Side-chain edits in a nanobody designed against a PIN domain nuclease

The target was a PIN domain nuclease from Bacteroidota, possibly one domain of a larger protein: MEIICLDTSVLVEYYRSKDKSKSFWFALSMKYQFNIPAVVKYEILRGDKKKDKFWINIFEYISILPFDTECAEIASEIYQLLKGKNQLVGSDDIMIAATAKKNKLKIATVNSEHFYRIEGIKIISPKDLNL

The starting binder was a nanobody (VHH): QVQLVESGGGLVQAGGSLRLSCAASERIRSFGRMGWFRQAPGKEREFVAAINIRIGYTDYADSVKGRFTISRDNNKNTISLQMNSLKPEDTAVYYCAATRKNSEDYSADNFDHWGQGTQVTVSS

A model of the two together, with the target as the first chain:
């Protein structure tokens, strides 16, 4: 079964869903296994003042992809290409994309506009699952 | 050749608690769904609880919501069912089940692998 990389937006959408069985992440779980970039874990935890058991449970069972020196090199290349086209995106998004690119993984996101300009990565959005 | 082995059944008084465990012969992450079913004498096997192994989403039969909790443990390669506030109508043989299918349908026909069952008896 194919492994894909989750963007923060997928996990937050799942967390906020009243009916989690209709969430994007639930639909993805029909086809994929998952890894999470360390930057995604950072983004979630910096907003998790209560130390919600929800996040503890999720992070116990999903592999975390480190942001290493090769990720830093790829992130720098992404930054330079986007800056040259006047298409910069947020620093965290660049680091998430670099992590996915290093590991040759697609990125699942509800914010495809954050990633579609980045060369060499493939995106899975809710539209791709007819959501 | 997947083997599922239940444990933790027994006799308990109404209002009491039991914890069932199911050990799998292969890593549980290889499955899409795992769950618990039960069968009382003269009745059809009925759904009790399921967990989506990939994301941790849980679902329960209405008759057990709020009283039973399904969980998974990758390190022990098990799923568990914590049963609280037990009632005489919870008396049944409890079966562990697993499937590689990605289905929201919790009918027994969608589960490919079954344990031998463990008896739970709740007395008044």
């Amino acid at each position: 079964m194919e492994i894909i990389c989750l963007d923060t937006s997928v996990l937050v959408e799942y967390y906020r869903s009243k009916d989690k069985s209709k969430s994007f992440w639930f639909a993805l779980s029909m086809k994929y296994q998952f890894n999470i970039p360390a930057v995604v874990k950072y983004e979630i935890l910096r907003g998790d003042k209560k130390k919600d058991k929800f996040w503890i449970n999720i992070f116990e069972y999903i592999s975390i992809l480190p942001f290493d020196t090769e990720c830093a090199e790829i992130a720098s290349e992404i930054y330079q290409l986007l800056k040259g086209k006047n298409q910069l995106v947020g620093s965290d998004d660049i680091m998430i994309a670099a992590t996915a690119k290093k590991n040759k993984l697609k990125i699942a996101t509800v914010n495809s506009e954050h990633f579609y300009r980045i060369e060499g990565i493939k995106i899975i959005s809710p539209k791709d699952l007819n959501l | 050749q997947v083997q599922l082995v239940e444990s933790g059944g027994g006799l308990v008084q109404a209002g009491g608690s039991l914890r069932l465990s199911c050990a799998a012969s292969e890593r549980i992450r290889s499955f899409g769904r795992m769950g618990w079913f039960r069968q009382a004498p003269g009745k059809e096997r009925e759904f009790v609880a399921a967990i989506n192994i990939r994301i941790g989403y849980t679902d329960y039969a209405d008759s057990v919501k709020g009283r039973f909790t399904i969980s998974r443990d990758n390190n022990k390669n098990t799923i568990s069912l914590q049963m609280n506030s037990l009632k005489p109508e919870d008396t049944a043989v409890y079966y562990c089940a697993a499937t590689r299918k990605n289905s929201e349908d919790y009918s027994a026909d969608n589960f490919d692998h079954w344990g031998q069952g463990t008896q739970v008896t709740v007395s008044s």

The site was largely helical. Binder CDR2 lay against target Tyr14, Lys20, Ser21, Trp25, Phe26 and Ser29, reaching Met1 and Phe34. CDR3 met target Phe26 and Met30, and the framework met target Tyr61. Numbering is sequential along each chain and follows no antibody scheme. All structures and effects were computed, and none was measured experimentally.

In round 1, Arg54Glu/Ile55Phe/Tyr57Arg in CDR2 ranked far lower than the start. Binder Arg54 had hydrogen-bonded to the target Ser29 backbone, Ile55 had sat among four target aromatics, and Tyr57 had covered target Lys20, Ser21 and Phe26. The variant could not be placed reliably. Charge reversal, crowding and loss of a ring were all possible causes.

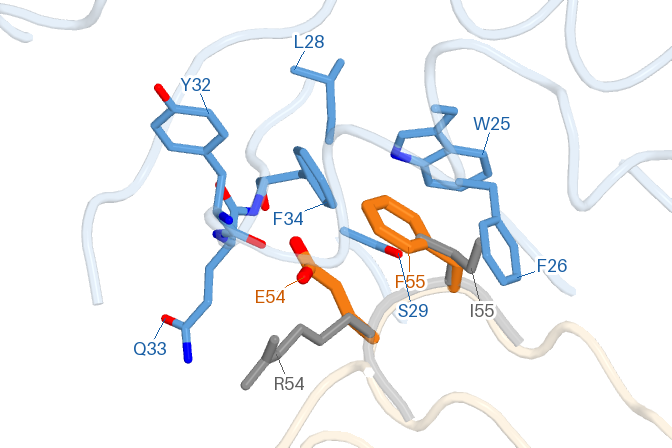
Ile55Phe and Arg54Glu are overlaid on the earlier pose, with old side chains gray, new ones orange and target residues, including Trp25, Phe26 and Phe34, blue. Dashes in these pictures mark polar contacts in a single prediction; only those that persist from model to model count as bonds in the text.

Arg29Asn/Tyr57Trp, in round 2, was predicted to impair binding severely. Binder Arg29 in CDR1 had only grazed target Gln33, so a poor fit of the larger ring at 57 seemed the likelier cause, although no dependable pose emerged.

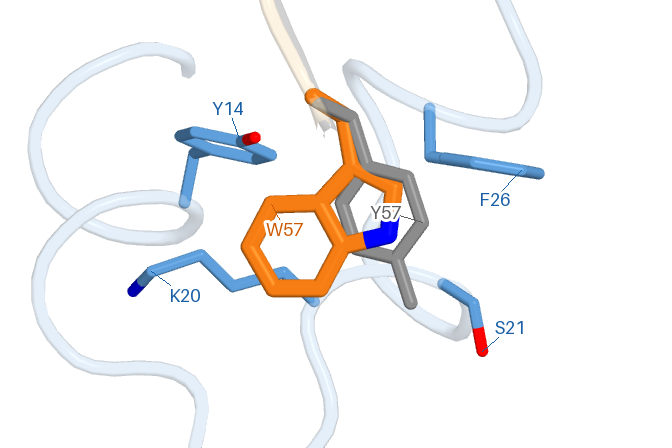
Tyr57Trp is overlaid on the earlier pose beside target Lys20, Ser21 and Phe26.

In round 3, Tyr57Lys/Ser103Tyr greatly underperformed in silico. Its placement was uncertain. Binder Ser103 in CDR3 had scarcely reached target Met30, while lysine at 57 would replace a packed ring with a positive charge near target Lys20, a plausible mismatch.

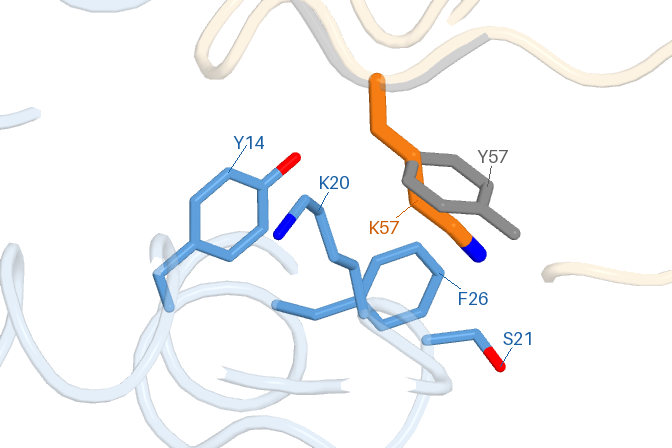
Tyr57Lys is overlaid on the earlier pose near target Lys20 and Phe26.

Round 4 introduced Arg54Val/Gly56Leu, which ranked higher and became the best design so far. Binder Val54 exchanged the arginine's contacts with target Met1 and Ser29 for packing against Phe34, Tyr61 and Ile62. Binder Leu56 reached target Phe54, Asn57 and Ile58, where glycine had made no lasting contact. The binder Ile55 backbone also gained a hydrogen bond to target Tyr14. Both aliphatic side chains probably suited this mostly nonpolar surface, but their contributions were not separated.

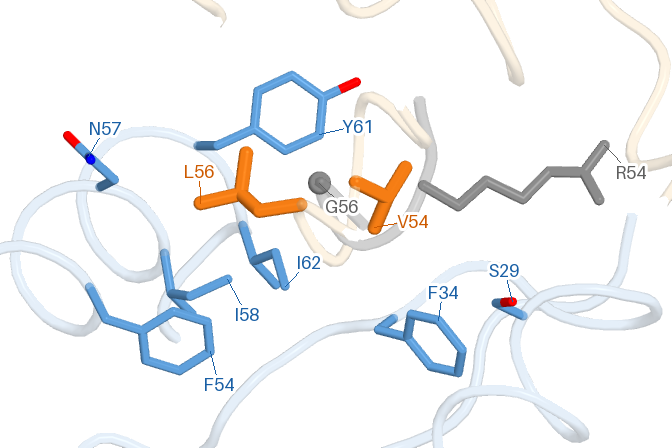
Arg54Val and Gly56Leu are shown with target Phe34, Phe54, Ile58, Tyr61 and Ile62.

Arg29Ile/Ser30Trp/Leu56Gly ranked far lower in round 5. Binder Arg29 had packed against and hydrogen-bonded to target Tyr61, which binder Ser30 only brushed. No trustworthy pose resulted, but glycine necessarily removed the leucine's packing, and the bulky CDR1 replacements may have added to the cost.

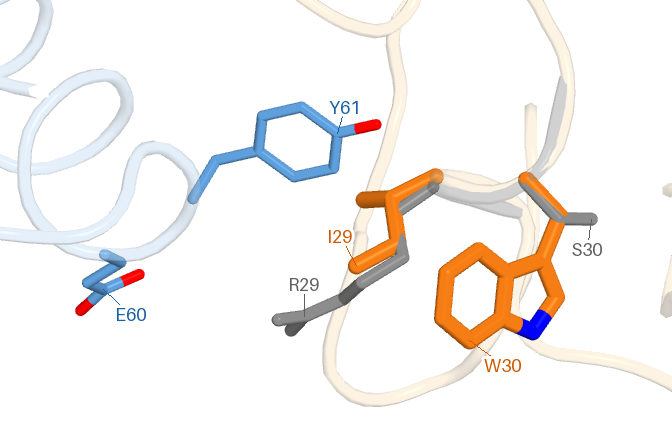
Arg29Ile and Ser30Trp are overlaid on the earlier pose by target Glu60 and Tyr61.

In round 6, Arg29Tyr/Val54Ile/Leu56Asp was predicted to impair binding strongly. Binder Tyr29 still met target Tyr61 but lacked the backbone hydrogen bond, and Ile54 retained only target Phe34. Binder Asp56 lost the leucine's packing, suggesting that a short, charged side chain was ill suited to target Phe54 and Ile58.

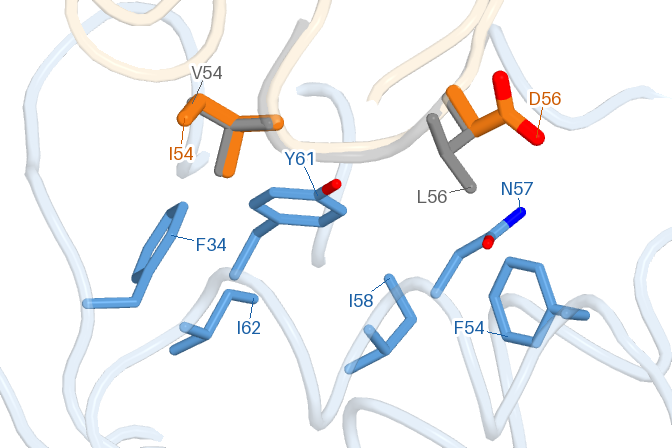
Val54Ile and Leu56Asp are shown with target Phe34, Phe54 and Ile58.

Tyr57Phe/Asn102Arg/Glu104Arg, in round 7, was predicted to improve binding and was carried forward. Binder Phe57 kept the tyrosine's packing and added a backbone hydrogen bond to target Tyr14. In CDR3, Arg102 kept the bond to the target Ser29 backbone, added one to that of Tyr32, and packed against target Met1 in place of Met30. Binder Arg104 retained target Phe26 but lost Met30. Arginine's reach and hydrogen-bond donors may have helped at 102, though no edit was isolated.

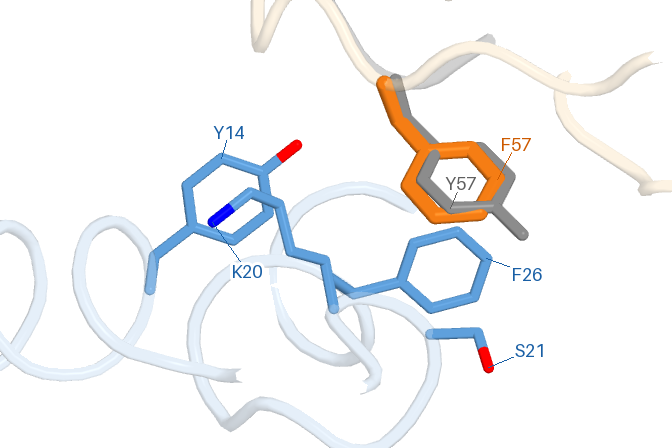
Tyr57Phe is shown with target Tyr14, Lys20, Ser21 and Phe26.

In round 8, Arg29Thr/Phe57Leu/Arg102Trp underperformed badly in silico. The pose was unresolved. The edits shortened a side chain lying on target Tyr61, removed the ring beside target Phe26 and replaced the arginine bonded to the target backbone, any of which could have mattered.

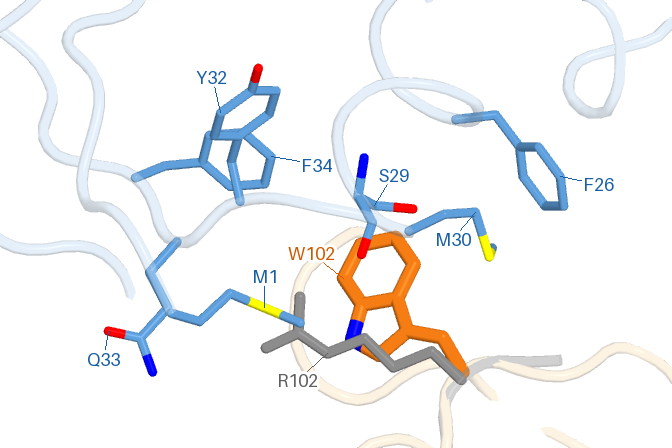
Arg102Trp is overlaid on the earlier pose near target Met1, Ser29 and Tyr32.

Arg29Ser/Ser103Leu ranked about level in round 9 and was not kept. Binder Ser29 preserved packing against target Tyr61 and added a backbone hydrogen bond, while position 103 went from no stable contact to skimming target Met30. The long arginine at 29 appeared dispensable.

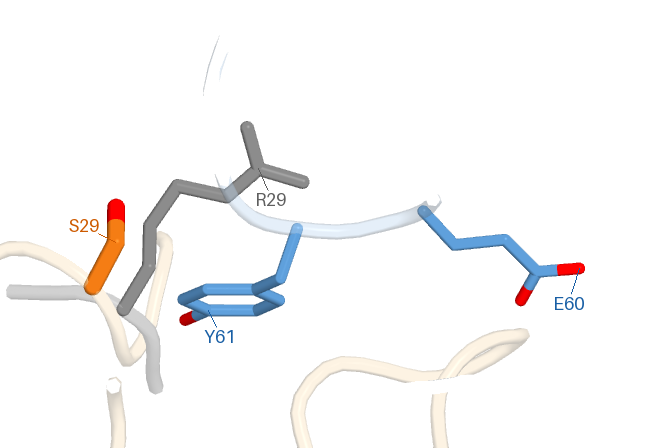
Arg29Ser is shown with target Glu60 and Tyr61.

In round 10, Arg29Ser/Arg33Trp/Asn110Glu outperformed the best design so far in silico and replaced it. Binder Ser29 stayed against target Tyr61, and position 110 in CDR3 had no persistent contact before or after. In CDR1, Trp33 packed against target Phe26, which the arginine had merely grazed. This aromatic contact was a plausible source of the gain, but was not tested alone.

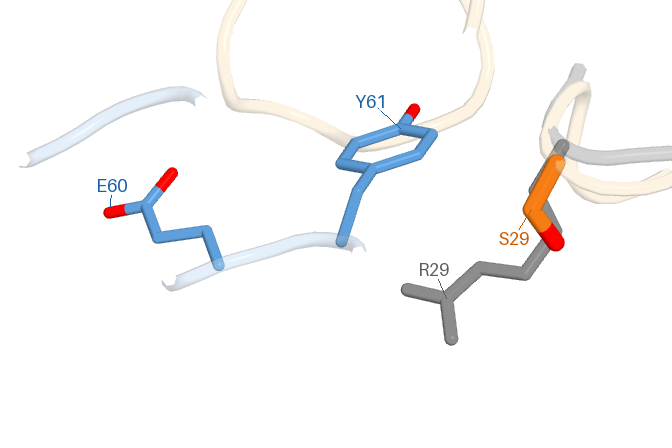
Arg29Ser appears beside target Glu60 and Tyr61.

Asn52Gly/Phe57Tyr ranked far lower in round 11. Binder position 52 lost a marginal contact with target Ser29, Tyr57 kept the phenylalanine's partners, and Val54 shifted from target Ile62 to Phe34. These modest changes did not explain so large a drop, although glycine may have loosened CDR2.

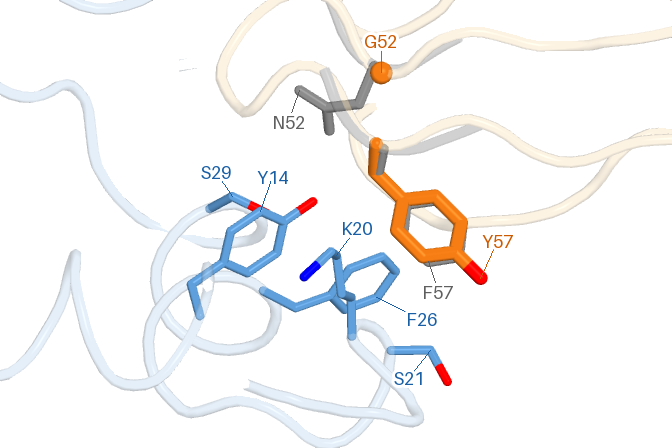
Phe57Tyr and Asn52Gly are shown with target Lys20, Phe26 and Ser29.

Round 12 tested Leu56Trp/Phe57Leu/Arg104Lys, which was predicted to impair binding greatly. Binder Trp56 met target Tyr61 instead of Phe54. Binder Leu57 and Lys104 both lost target Phe26, and their new hydrogen bonds to target Tyr14 and Ser21, respectively, apparently did not compensate for the lost packing.

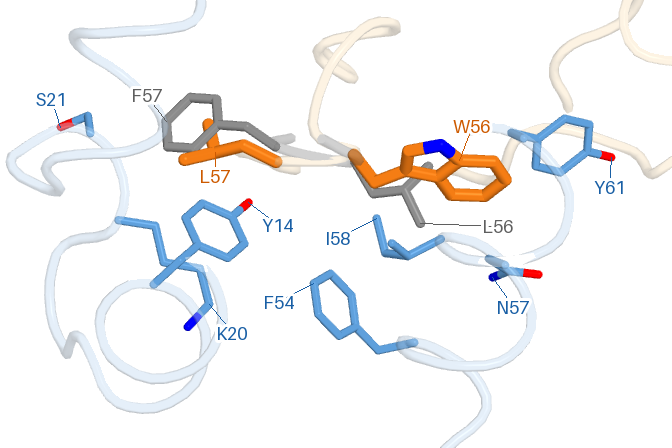
Phe57Leu and Leu56Trp are shown with target Tyr14, Lys20, Phe54 and Tyr61.

In round 13, Leu56Gly/Phe57Tyr/Arg102Asn ranked lower. Binder Gly56 gave up the leucine's packing, Asn102 lacked the bond to target Tyr32, and Trp33 left target Phe26, while Tyr57 packed as phenylalanine had. Shorter reach at 56 and 102 probably contributed.

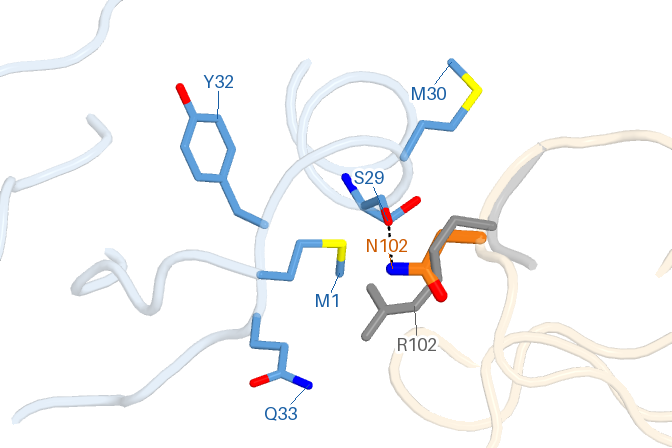
Arg102Asn is shown with target Met1, Ser29, Met30 and Tyr32.

Val54Ser/Ile55Ser/Phe57Tyr underperformed by a wide margin in silico in round 14. Binder Ser55 kept only target Trp25, losing Tyr14, Phe26 and Ser29. Binder Ser54 met target Phe34 instead of Ile62, and contacts at 57 were unchanged. Small polar side chains presumably left this aromatic surface poorly filled.

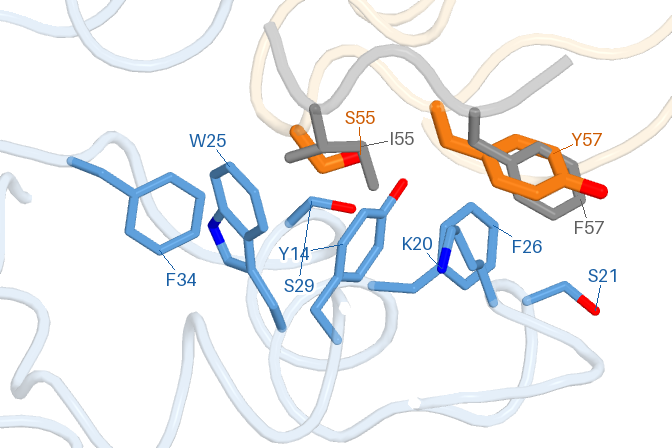
Ile55Ser and Phe57Tyr are shown with target Tyr14, Trp25 and Phe26.

In round 15, Ile28Met/Leu56Phe/Arg102His ranked far lower. Binder Met28 in CDR1 lost the isoleucine's contact with target Tyr61, and His102 stayed against target Met1 and Met30 without the arginine's hydrogen bonds. Binder Phe56, like tryptophan earlier, traded target Phe54 for Tyr61, suggesting that rings fitted there less well than leucine.

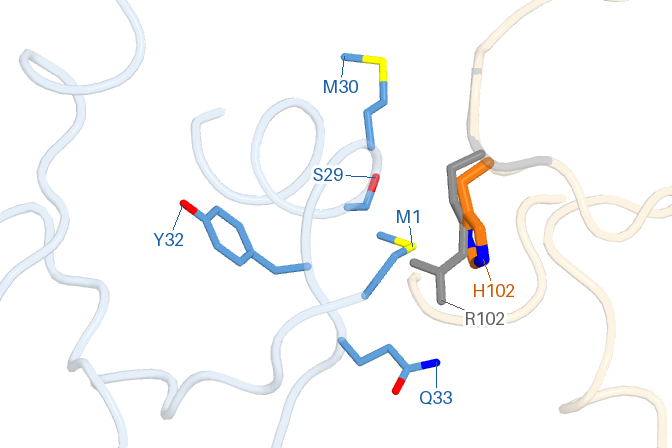
Arg102His is shown with target Met1, Ser29, Met30 and Tyr32.

Ile53Asn/Arg104Phe, in round 16, was predicted to impair binding sharply. Binder Asn53 replaced packing against target Tyr61 with a backbone hydrogen bond, while Phe104 retained target Phe26. Binder Val54 lost target Ile62, Ile55 its bond to target Tyr14, and Leu56 its contact with target Phe54, consistent with a displaced CDR2.

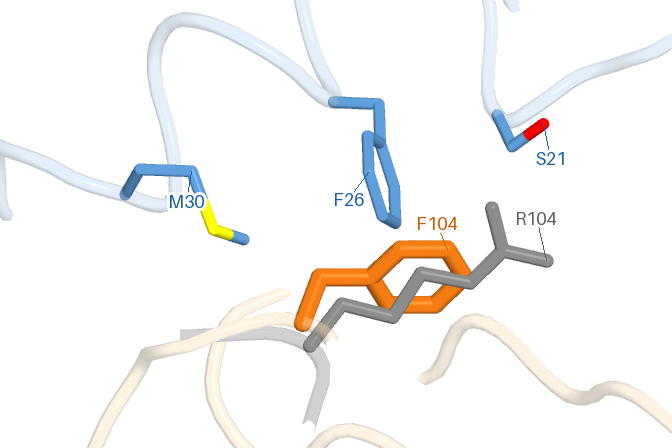
Arg104Phe is shown with target Ser21, Phe26 and Met30.

In round 17, Ser29Met/Val54Phe/Phe57Ser ranked far lower. No reliable placement was found. Larger side chains at 29 and 54 may have crowded their former partners, target Tyr61 and Ile62, while serine at 57 removed the ring that had covered target Phe26.

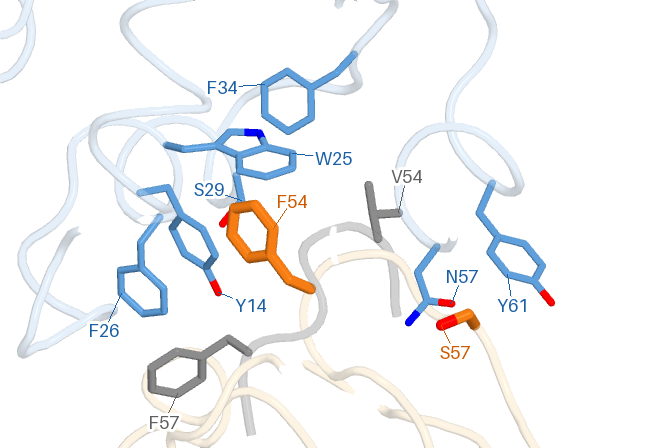
Val54Phe and Phe57Ser are overlaid on the earlier pose near target Phe26, Phe34 and Tyr61.

The best design overall came from round 10 and carried Arg29Ser/Arg33Trp/Arg54Val/Gly56Leu/Tyr57Phe/Asn102Arg/Glu104Arg/Asn110Glu. It ranked far higher than the start, and its interface was predicted with confidence.

Its sequence was: QVQLVESGGGLVQAGGSLRLSCAASERISSFGWMGWFRQAPGKEREFVAAINIVILFTDYADSVKGRFTISRDNNKNTISLQMNSLKPEDTAVYYCAATRKRSRDYSADEFDHWGQGTQVTVSS

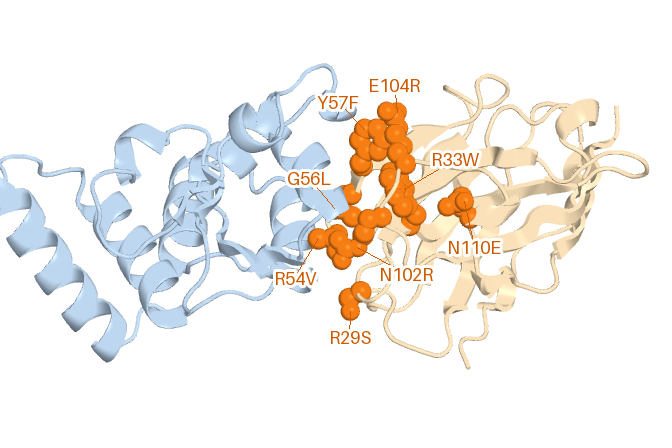
The final complex is shown with the target pale blue, the binder pale orange and side chains differing from the start as orange spheres.

Against this target, the predictions favored a nonpolar CDR2: Ile53 on target Tyr61, compact Val54 on target Ile62, Ile55 among target Tyr14, Trp25 and Phe26, Leu56 on target Phe54 and Ile58, and Phe57 over target Lys20, Ser21 and Phe26. Around this core, they favored binder Trp33 and Arg104 against target Phe26, and a long hydrogen-bond donor, Arg102, reaching the backbone of target Ser29 and Tyr32. Serine sufficed at binder position 29. Because the edits came in groups, these preferences remained inferences. The predictions disfavored designs that introduced charged or small polar residues at binder positions 53 to 57, rings at 54 to 56, glycine at 52 or 56, or any tested replacement for Phe57 or Arg102.